The target was troponin I from Phaseoleae.

Target sequence: MFTKRVRPVVKTHKLVRQGTLKKKKNMVKKLKELKVIEWAQEEQRRMEIREERRVEEMIKEAKKELRMLKEKNRMKELFLDVLQVHHETGHFPNNLKDLTKKELKGLLNLIDLKMKTIRDQMDGLKIDEAPVAKEGQDYY

Starting binder, a 79-residue minibinder: MSISEDSLESLFSIIIKSAERRAKFDDDDDDDRWYAYVLFMLELLILFVSEYLKSKGVDSDDYKKSYLKWVFADLDDDN

Predicted complex (target, then binder):
Amino acid sequence: MFTKRVRPVVKTHKLVRQGTLKKKKNMVKKLKELKVIEWAQEEQRRMEIREERRVEEMIKEAKKELRMLKEKNRMKELFLDVLQVHHETGHFPNNLKDLTKKELKGLLNLIDLKMKTIRDQMDGLKIDEAPVAKEGQDYY
Amino acid sequence: MSISEDSLESLFSIIIKSAERRAKFDDDDDDDRWYAYVLFMLELLILFVSEYLKSKGVDSDDYKKSYLKWVFADLDDDN
């Protein structure tokens, strides 16, 4: 029995070069895909940083606004207390002497605002037209 | 009466002139001067509000409620 000889198909130099070019094309395609993934990951990270920065600025501005509202409310409460004590006793409370210049200026601003409001009511409305407080509105 | 209205206008003129004098203050002025000016302005405001409420016929028994409500009614404005 003689042996069979099977000859595989011999690749030419041209076929070997085509195989090498296909490997290079696949490598370039994979590198492009990895660059897209890397770019998307960097873009997500940049968006997260911008979002964190924006939230920090919103918190900072909210804290600033809260401090201003608290001080405005404190000055209004002090102003009312001063007027109430004077109405009840004929004297201003002694704690006015302990106020800082900033607090004294705050009171002056409230005084000016109220005087302007009275002036506007006198100029824009007859004196016989009572303020809301006199008419007994649902203000209570 | 027109006399009550003339009194209110005179008080307002004094308040305006007092505001002009305040514009000459600076942060280096004596604390006692600032305090005295605040007391003066508070007294003028109280007198002005009292005269205004009298001109509207506010009864003395209702004076406290109307006074405090009227003072606070406009302090909630944004400006």

All structures and binding effects described here were computed, not measured, and may be mistaken.

The first candidate carried Lys56Leu and Phe72Leu. Lys56, in the binder's second helix, had no stable contact with the target, while Phe72, in the third, lay against target Leu80. Binding was expected to be on par with that of the parent sequence, here the starting binder. Leu56 made no stable contact either, and Leu72 touched target Phe79 as well as Leu80, suggesting that the aromatic ring was dispensable. Neither mutation was kept.

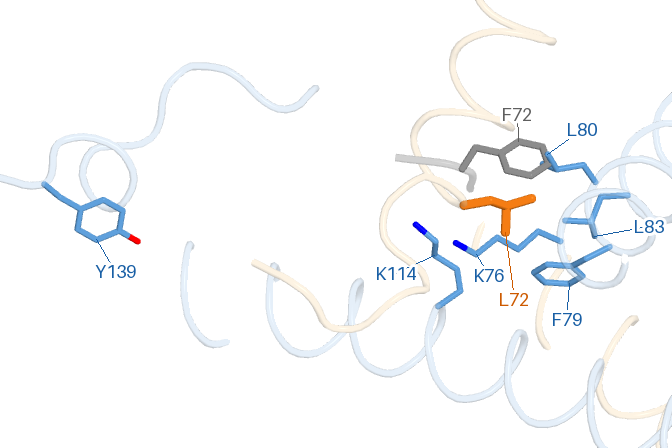
Phe72Leu near target Phe79 and Leu80, with the old side chain in gray, the new one in orange and target residues in blue. Only one of the repeated predictions is pictured each time, with dashes for its possible hydrogen bonds; the text follows the consensus of the predictions, so the two can differ.

The next candidate combined Leu53Ala, at a second-helix position with no lasting target contact, with Phe72Lys, at the residue resting on target Leu80. Here the mutations raised predicted binding. Lys72 still touched Leu80, presumably through the hydrocarbon part of its side chain, and Ala53 made no stable contact. The binder shifted on the target, bringing its Leu11 against target Met122 and moving its Ile15 from target Met115 to Arg119. The gain could not be assigned to either mutation alone. This candidate became the parent sequence.

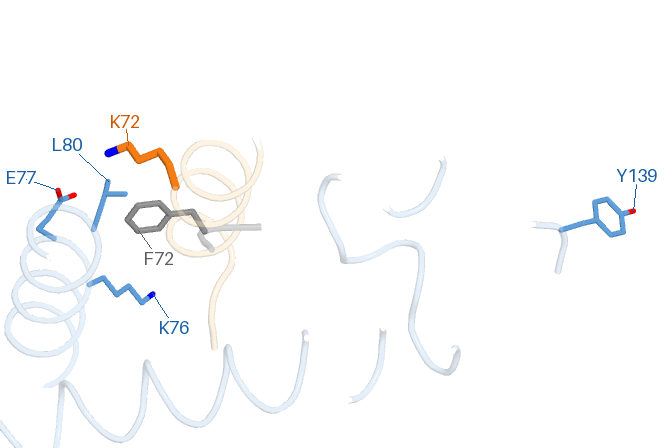
Phe72Lys beside target Lys76, Glu77 and Leu80.

Glu51Asp shortened an acidic second-helix residue that only grazed target Met122. The predicted outcome was a loss of affinity. Asp51 had no stable target contact, and the binder's first helix rearranged, with Leu8 and Phe12 replacing Leu11 against target Met122. The lost contact seemed too marginal to explain the result, although aspartate's weaker preference for helices may have contributed. The mutation was dropped.

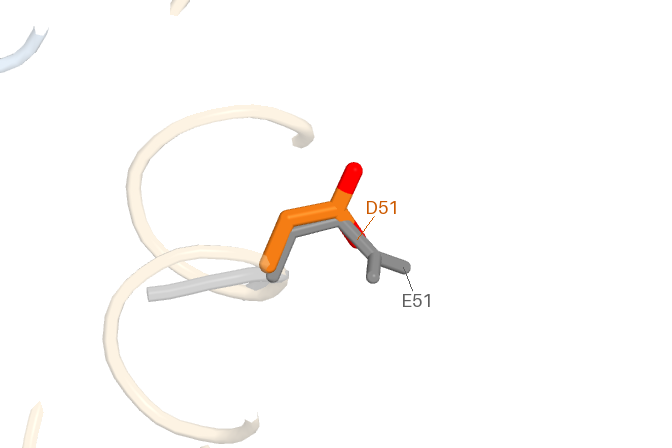
Glu51Asp, with no target residue close enough to be drawn.

Glu43Leu and Leu75Tyr were tested together. Binder Glu43, in the second helix, had touched target Phe92, and Leu75, in the third, had touched target Lys76. Upon these mutations, the complex was predicted to form far less readily. The binder could not be placed reliably, so its new contacts were unknown. Either the lost charge at position 43 or the bulkier ring at position 75 could have been responsible, and neither was retained.

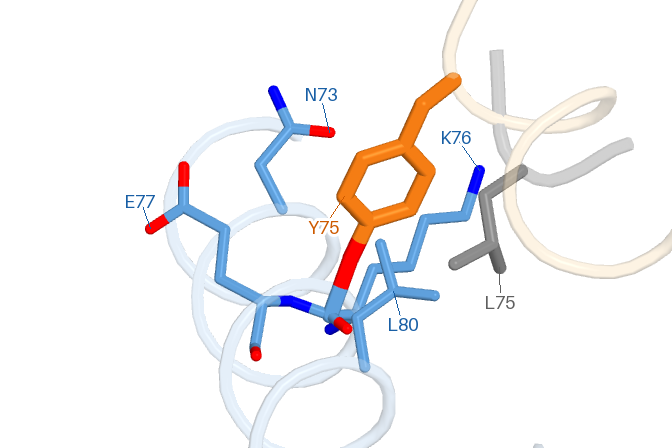
Leu75Tyr near target Asn73, Lys76, Glu77 and Leu80.

Trp34Ser and Ile46Pro both altered the second helix. Trp34 had covered target Lys101, Leu104, Lys105 and Leu108, and Ile46 had met target His86. For this variant, binding was expected to be much weaker than for the parent sequence. No dependable binding arrangement emerged. Serine offers little of tryptophan's broad nonpolar surface, and a mid-helix proline breaks backbone hydrogen bonding, so both were plausible causes. The candidate was set aside.

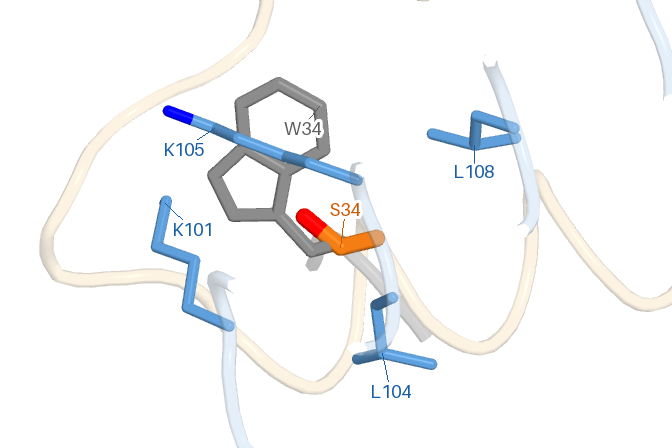
Trp34Ser with target Lys101, Leu104, Lys105 and Leu108.

Another candidate paired Tyr37Phe with Asp74Leu. Binder Tyr37, in the second helix, had rested on target Leu108, while Asp74, in the third, had formed a salt bridge with target Lys114. Here the mutations sharply lowered predicted binding and left the binder's position uncertain. Leucine could not pair with the lysine's charge, which offered one explanation, but the removal of the tyrosine hydroxyl was not tested separately. The parent sequence was unchanged.

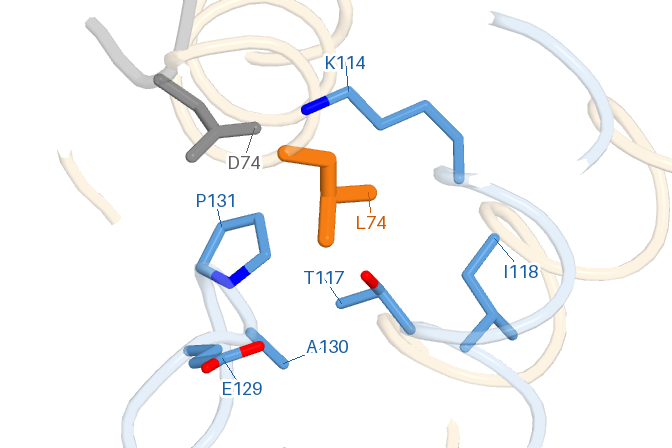
Asp74Leu near target Lys114, Thr117 and Ile118, with the variant laid onto the earlier design's pose.

Tyr35Pro replaced a residue early in the second helix that lay against target Leu96 and Lys97. The predicted outcome was reduced affinity. Pro35 kept the contact with Lys97 and reached target Leu104, while binder Leu39 took over the contact with Leu96. The small proline ring probably covered this patch less well than tyrosine and may have strained the helix. It was not carried forward.

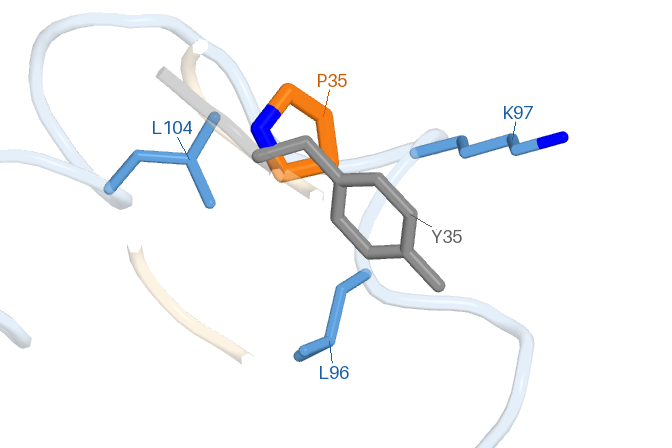
Tyr35Pro beside target Leu96, Lys97 and Leu104.

Val38Leu and Leu45Val enlarged one nonpolar residue of the second helix and shrank another. Val38 had contacted target Leu104 and Leu107, and Leu45 had sat among target Phe79, Ile111, Lys114 and Met115. With these mutations, the modelled complex formed much less readily, and its geometry could not be trusted. Because the binder's overall composition was identical, the result suggested that side-chain size and shape mattered at one or both sites. Both mutations were discarded.

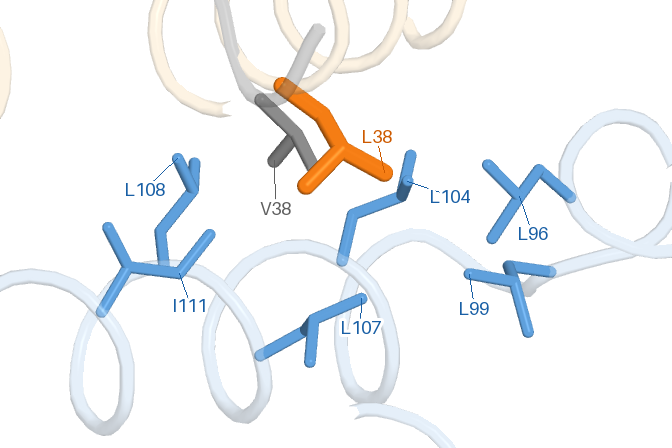
Val38Leu among target Leu104, Leu107, Leu108 and Ile111.

Phe48His changed a second-helix ring that lay on target Met115 and Ile118. For this variant, binding was expected to fall far below that of the parent sequence. His48 touched target Met115 and Arg119 but no longer Ile118, and the salt bridge from binder Arg22 to target Asp112 disappeared. The polar imidazole was probably a poor match for the nonpolar methionine and isoleucine surface. The mutation was not kept.

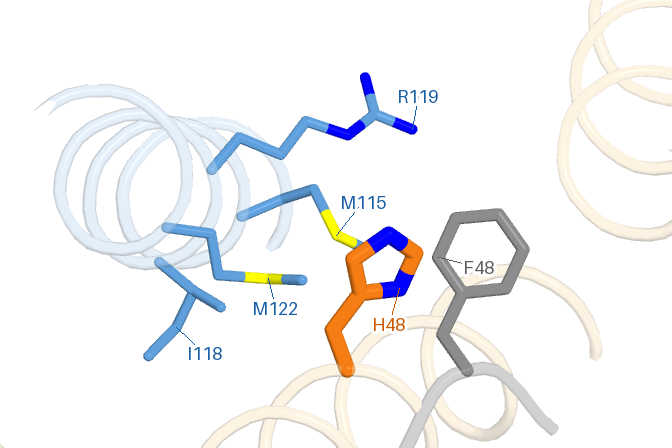
Phe48His near target Met115, Ile118 and Arg119.

Leu42Lys was combined with Tyr67Trp. Leu42, in the middle of the second helix, had nestled against target Val82, Phe92 and Ile111, and Tyr67, in the third, against target Leu83 and Ile118. Here the mutations greatly lowered predicted binding, and no reliable complex was obtained. Burying a charge among three nonpolar residues would be costly, although the larger ring at position 67 might also have interfered. The parent sequence stood.

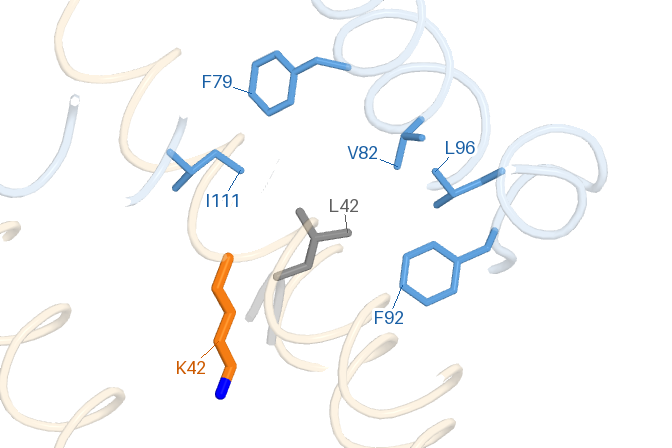
Leu42Lys among target Phe79, Val82, Phe92 and Ile111.

Ile46Asn placed an amide at the second-helix position that touched target His86. A loss of affinity was predicted. Asn46 formed a hydrogen bond with His86 in place of the earlier packing. That bond apparently did not make up for the lost nonpolar surface, and asparagine is also less suited to a helix. Isoleucine was retained.

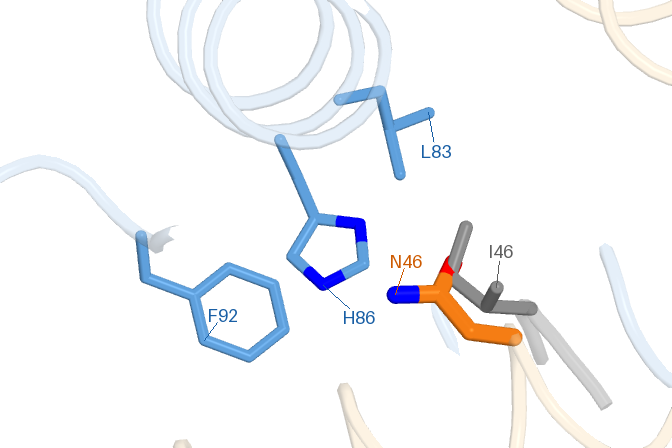
Ile46Asn with target Leu83, His86 and Phe92.

Phe48Ile and Val49Glu changed adjacent residues in the second helix. Phe48 had contacted target Met115 and Ile118, whereas Val49 had only brushed Ile118. Upon these mutations, the complex was predicted to form more readily. Ile48 lay against Ile118, and Glu49 remained at its fringe. In the binder's first helix, Leu8 and Phe12 met target Met122, and Glu9 formed a salt bridge with target Arg119. Unlike histidine, isoleucine kept position 48 nonpolar, and the pair may have let the first helix settle better, though their contributions were not separable. Both entered the parent sequence.

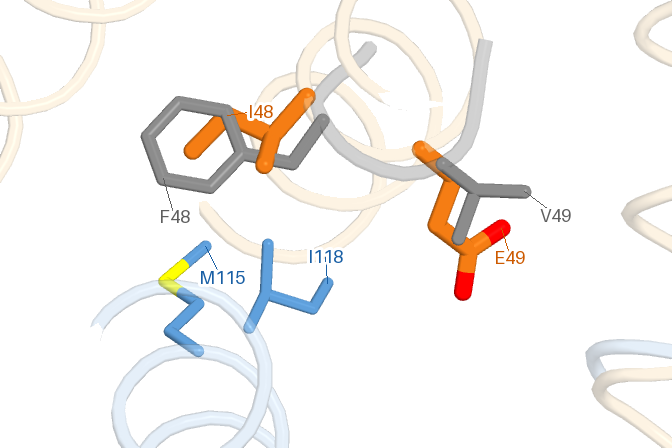
Phe48Ile and Val49Glu beside target Met115 and Ile118.

The following candidate carried Leu8Lys and Glu43Ile. Binder Leu8, in the first helix, had rested on target Met122, and Glu43 on target Phe92. Binding was expected to be far weaker than that of the parent sequence. Lys8 hardly reached Met122, Ile43 still touched Phe92, and the salt bridge between binder Glu9 and target Arg119 was lost. A loosened first helix was a plausible cause. However, both candidates that made position 43 nonpolar had fared badly, so that mutation could not be cleared. Neither was adopted.

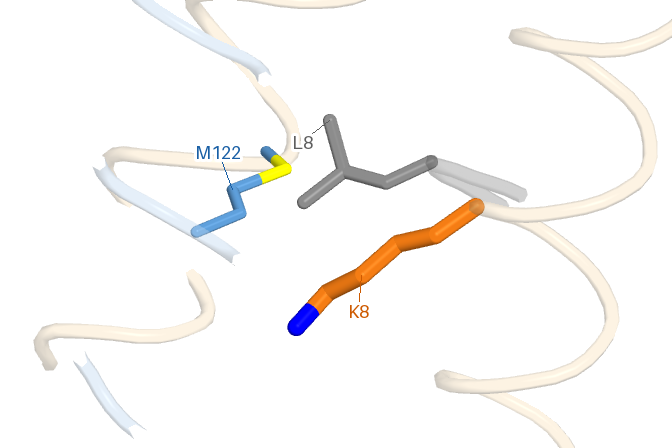
Leu8Lys next to target Met122.

Glu5Arg reversed the charge of a first-helix residue with no persistent target contact. Here the mutation kept predicted binding about steady. Arg5 touched target Met122 and formed a salt bridge with target Asp123, but it also came close to the positive charge of target Arg119. Attraction and repulsion may have cancelled, and the parent sequence was left as it was.

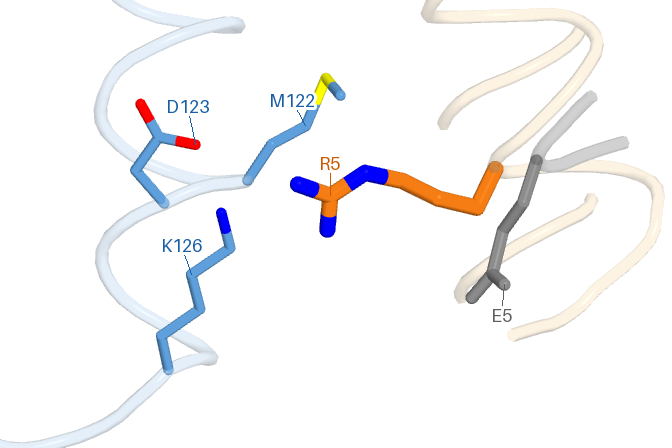
Glu5Arg near target Met122, Asp123 and Lys126.

Glu9Gln was paired with Leu42His. Binder Glu9 had formed the salt bridge with target Arg119, and Leu42 had filled the space between target Val82, Phe92 and Ile111. The predicted outcome was a large loss of affinity, with no trustworthy placement of the binder. Together with the Lys42 candidate, this suggested that the site disfavored polar side chains. Both tests included a second mutation, however, and this one also neutralized a salt-bridge partner. The candidate was dropped.

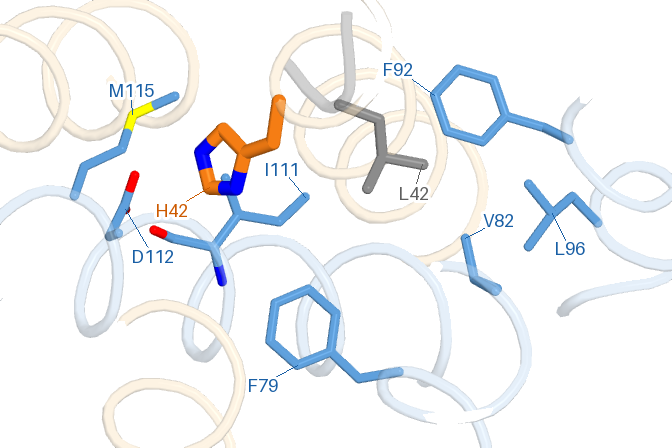
Leu42His near target Val82, Phe92 and Ile111, with the variant laid onto the earlier design's pose.

Phe12Val and Asp62Glu were introduced together. Phe12, in the first helix, had spanned target Met115, Arg119 and Met122, while Asp62, in the third, had no stable target contact. With these mutations, the modelled complex formed less readily. Val12 reached Arg119 and Met122 but not Met115, and Glu62 remained uninvolved. Binder Glu9 lost its salt bridge and approached the like charge of target Asp123. The smaller residue at position 12 was the likelier cause, although it was not isolated. Neither mutation was retained.

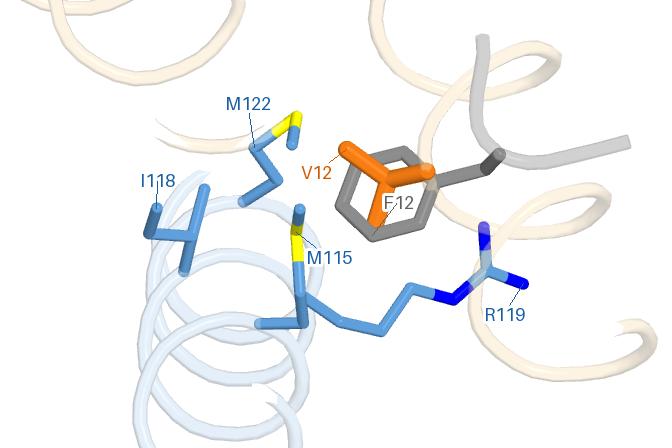
Phe12Val with target Met115, Arg119 and Met122.

Val71Leu lengthened a third-helix side chain that touched target Leu80. For this variant, binding was expected to be stronger than for the parent sequence. Leu71 reached target Lys76 and Phe79 as well as Leu80, and binder Glu49 and Lys72 gained contacts with target Lys114 and Leu80, respectively. Leucine's longer reach probably filled this largely nonpolar patch better, and its greater preference for helices may have helped. This candidate became the parent sequence.

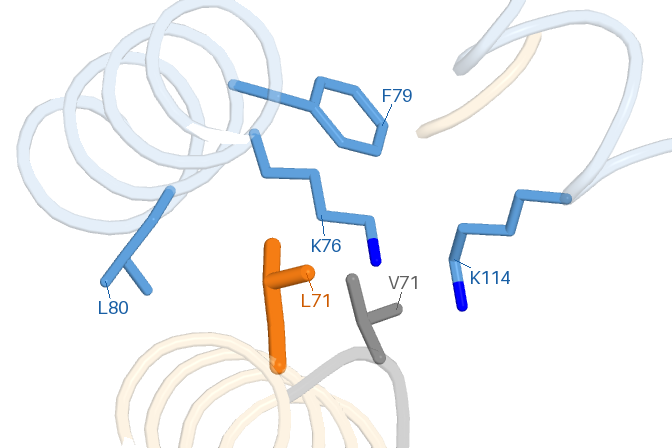
Val71Leu beside target Lys76, Phe79 and Leu80.

Ile3Val trimmed a residue near the binder's amino terminus that had no lasting target contact. Here the mutation left predicted binding essentially unchanged. Val3 made no stable contact either, as suited a conservative substitution outside the interface. It was not carried forward.

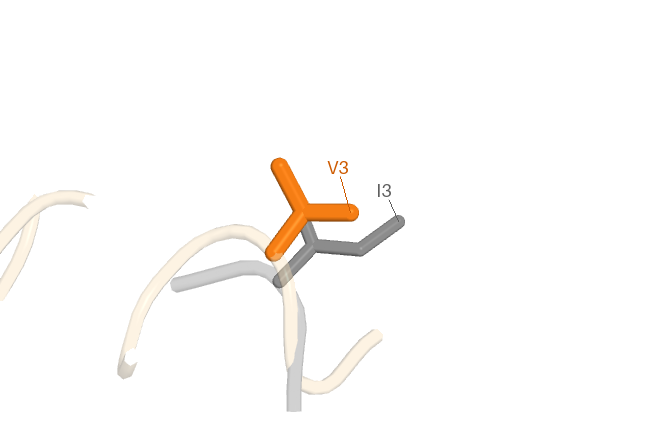
Ile3Val, with no target residue near enough to be shown.

The best design overall carried Leu53Ala, Phe72Lys, Phe48Ile, Val49Glu and Val71Leu. Its interface was modelled with confidence, and it was predicted to bind far better than the starting binder.

Final binder: MSISEDSLESLFSIIIKSAERRAKFDDDDDDDRWYAYVLFMLELLILIESEYAKSKGVDSDDYKKSYLKWLKADLDDDN

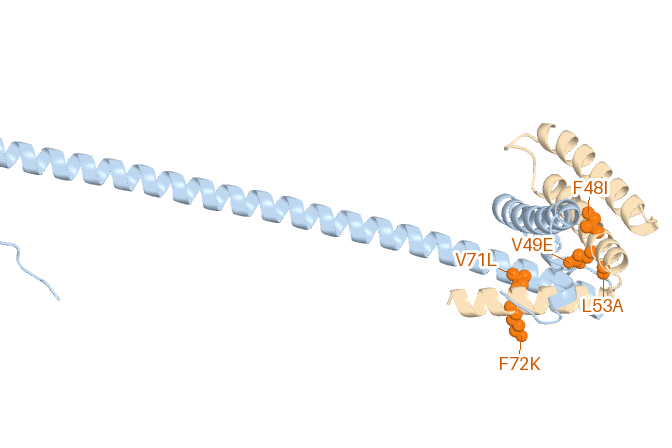
The whole final complex, with the target in pale blue, the binder in pale orange and the side chains that differ from the start as orange spheres.

The predictions favored a binder whose second helix laid a well-fitted nonpolar face along the target. Binder Trp34, Tyr35 and Val38 covered the region of target Leu96 and Leu104, Leu42 and Leu45 met target Phe92, Phe79 and Ile111, and Ile46 and Ile48 reached target His86 and Ile118. Single mutations supported tyrosine over proline at position 35 and nonpolar over polar residues at 46 and 48, whereas the evidence at 34, 38, 42 and 45 came only from paired mutations.

On the flanks, the predictions favored binder Leu71 against target Phe79 and Leu80 and, less certainly, sizeable nonpolar residues at binder positions 8 and 12 against target Met122. The final model also paired binder Glu9, Arg22, Glu49 and Asp74 with target Arg119, Asp112, Lys114 and Lys76, respectively, although none of these salt bridges was tested alone. The predictions argued against proline in the second helix, polar groups on its nonpolar face, shrinking its well-packed anchors and shortening Glu51. An added hydrogen bond or salt bridge brought no predicted gain when it replaced nonpolar packing or sat beside a like charge.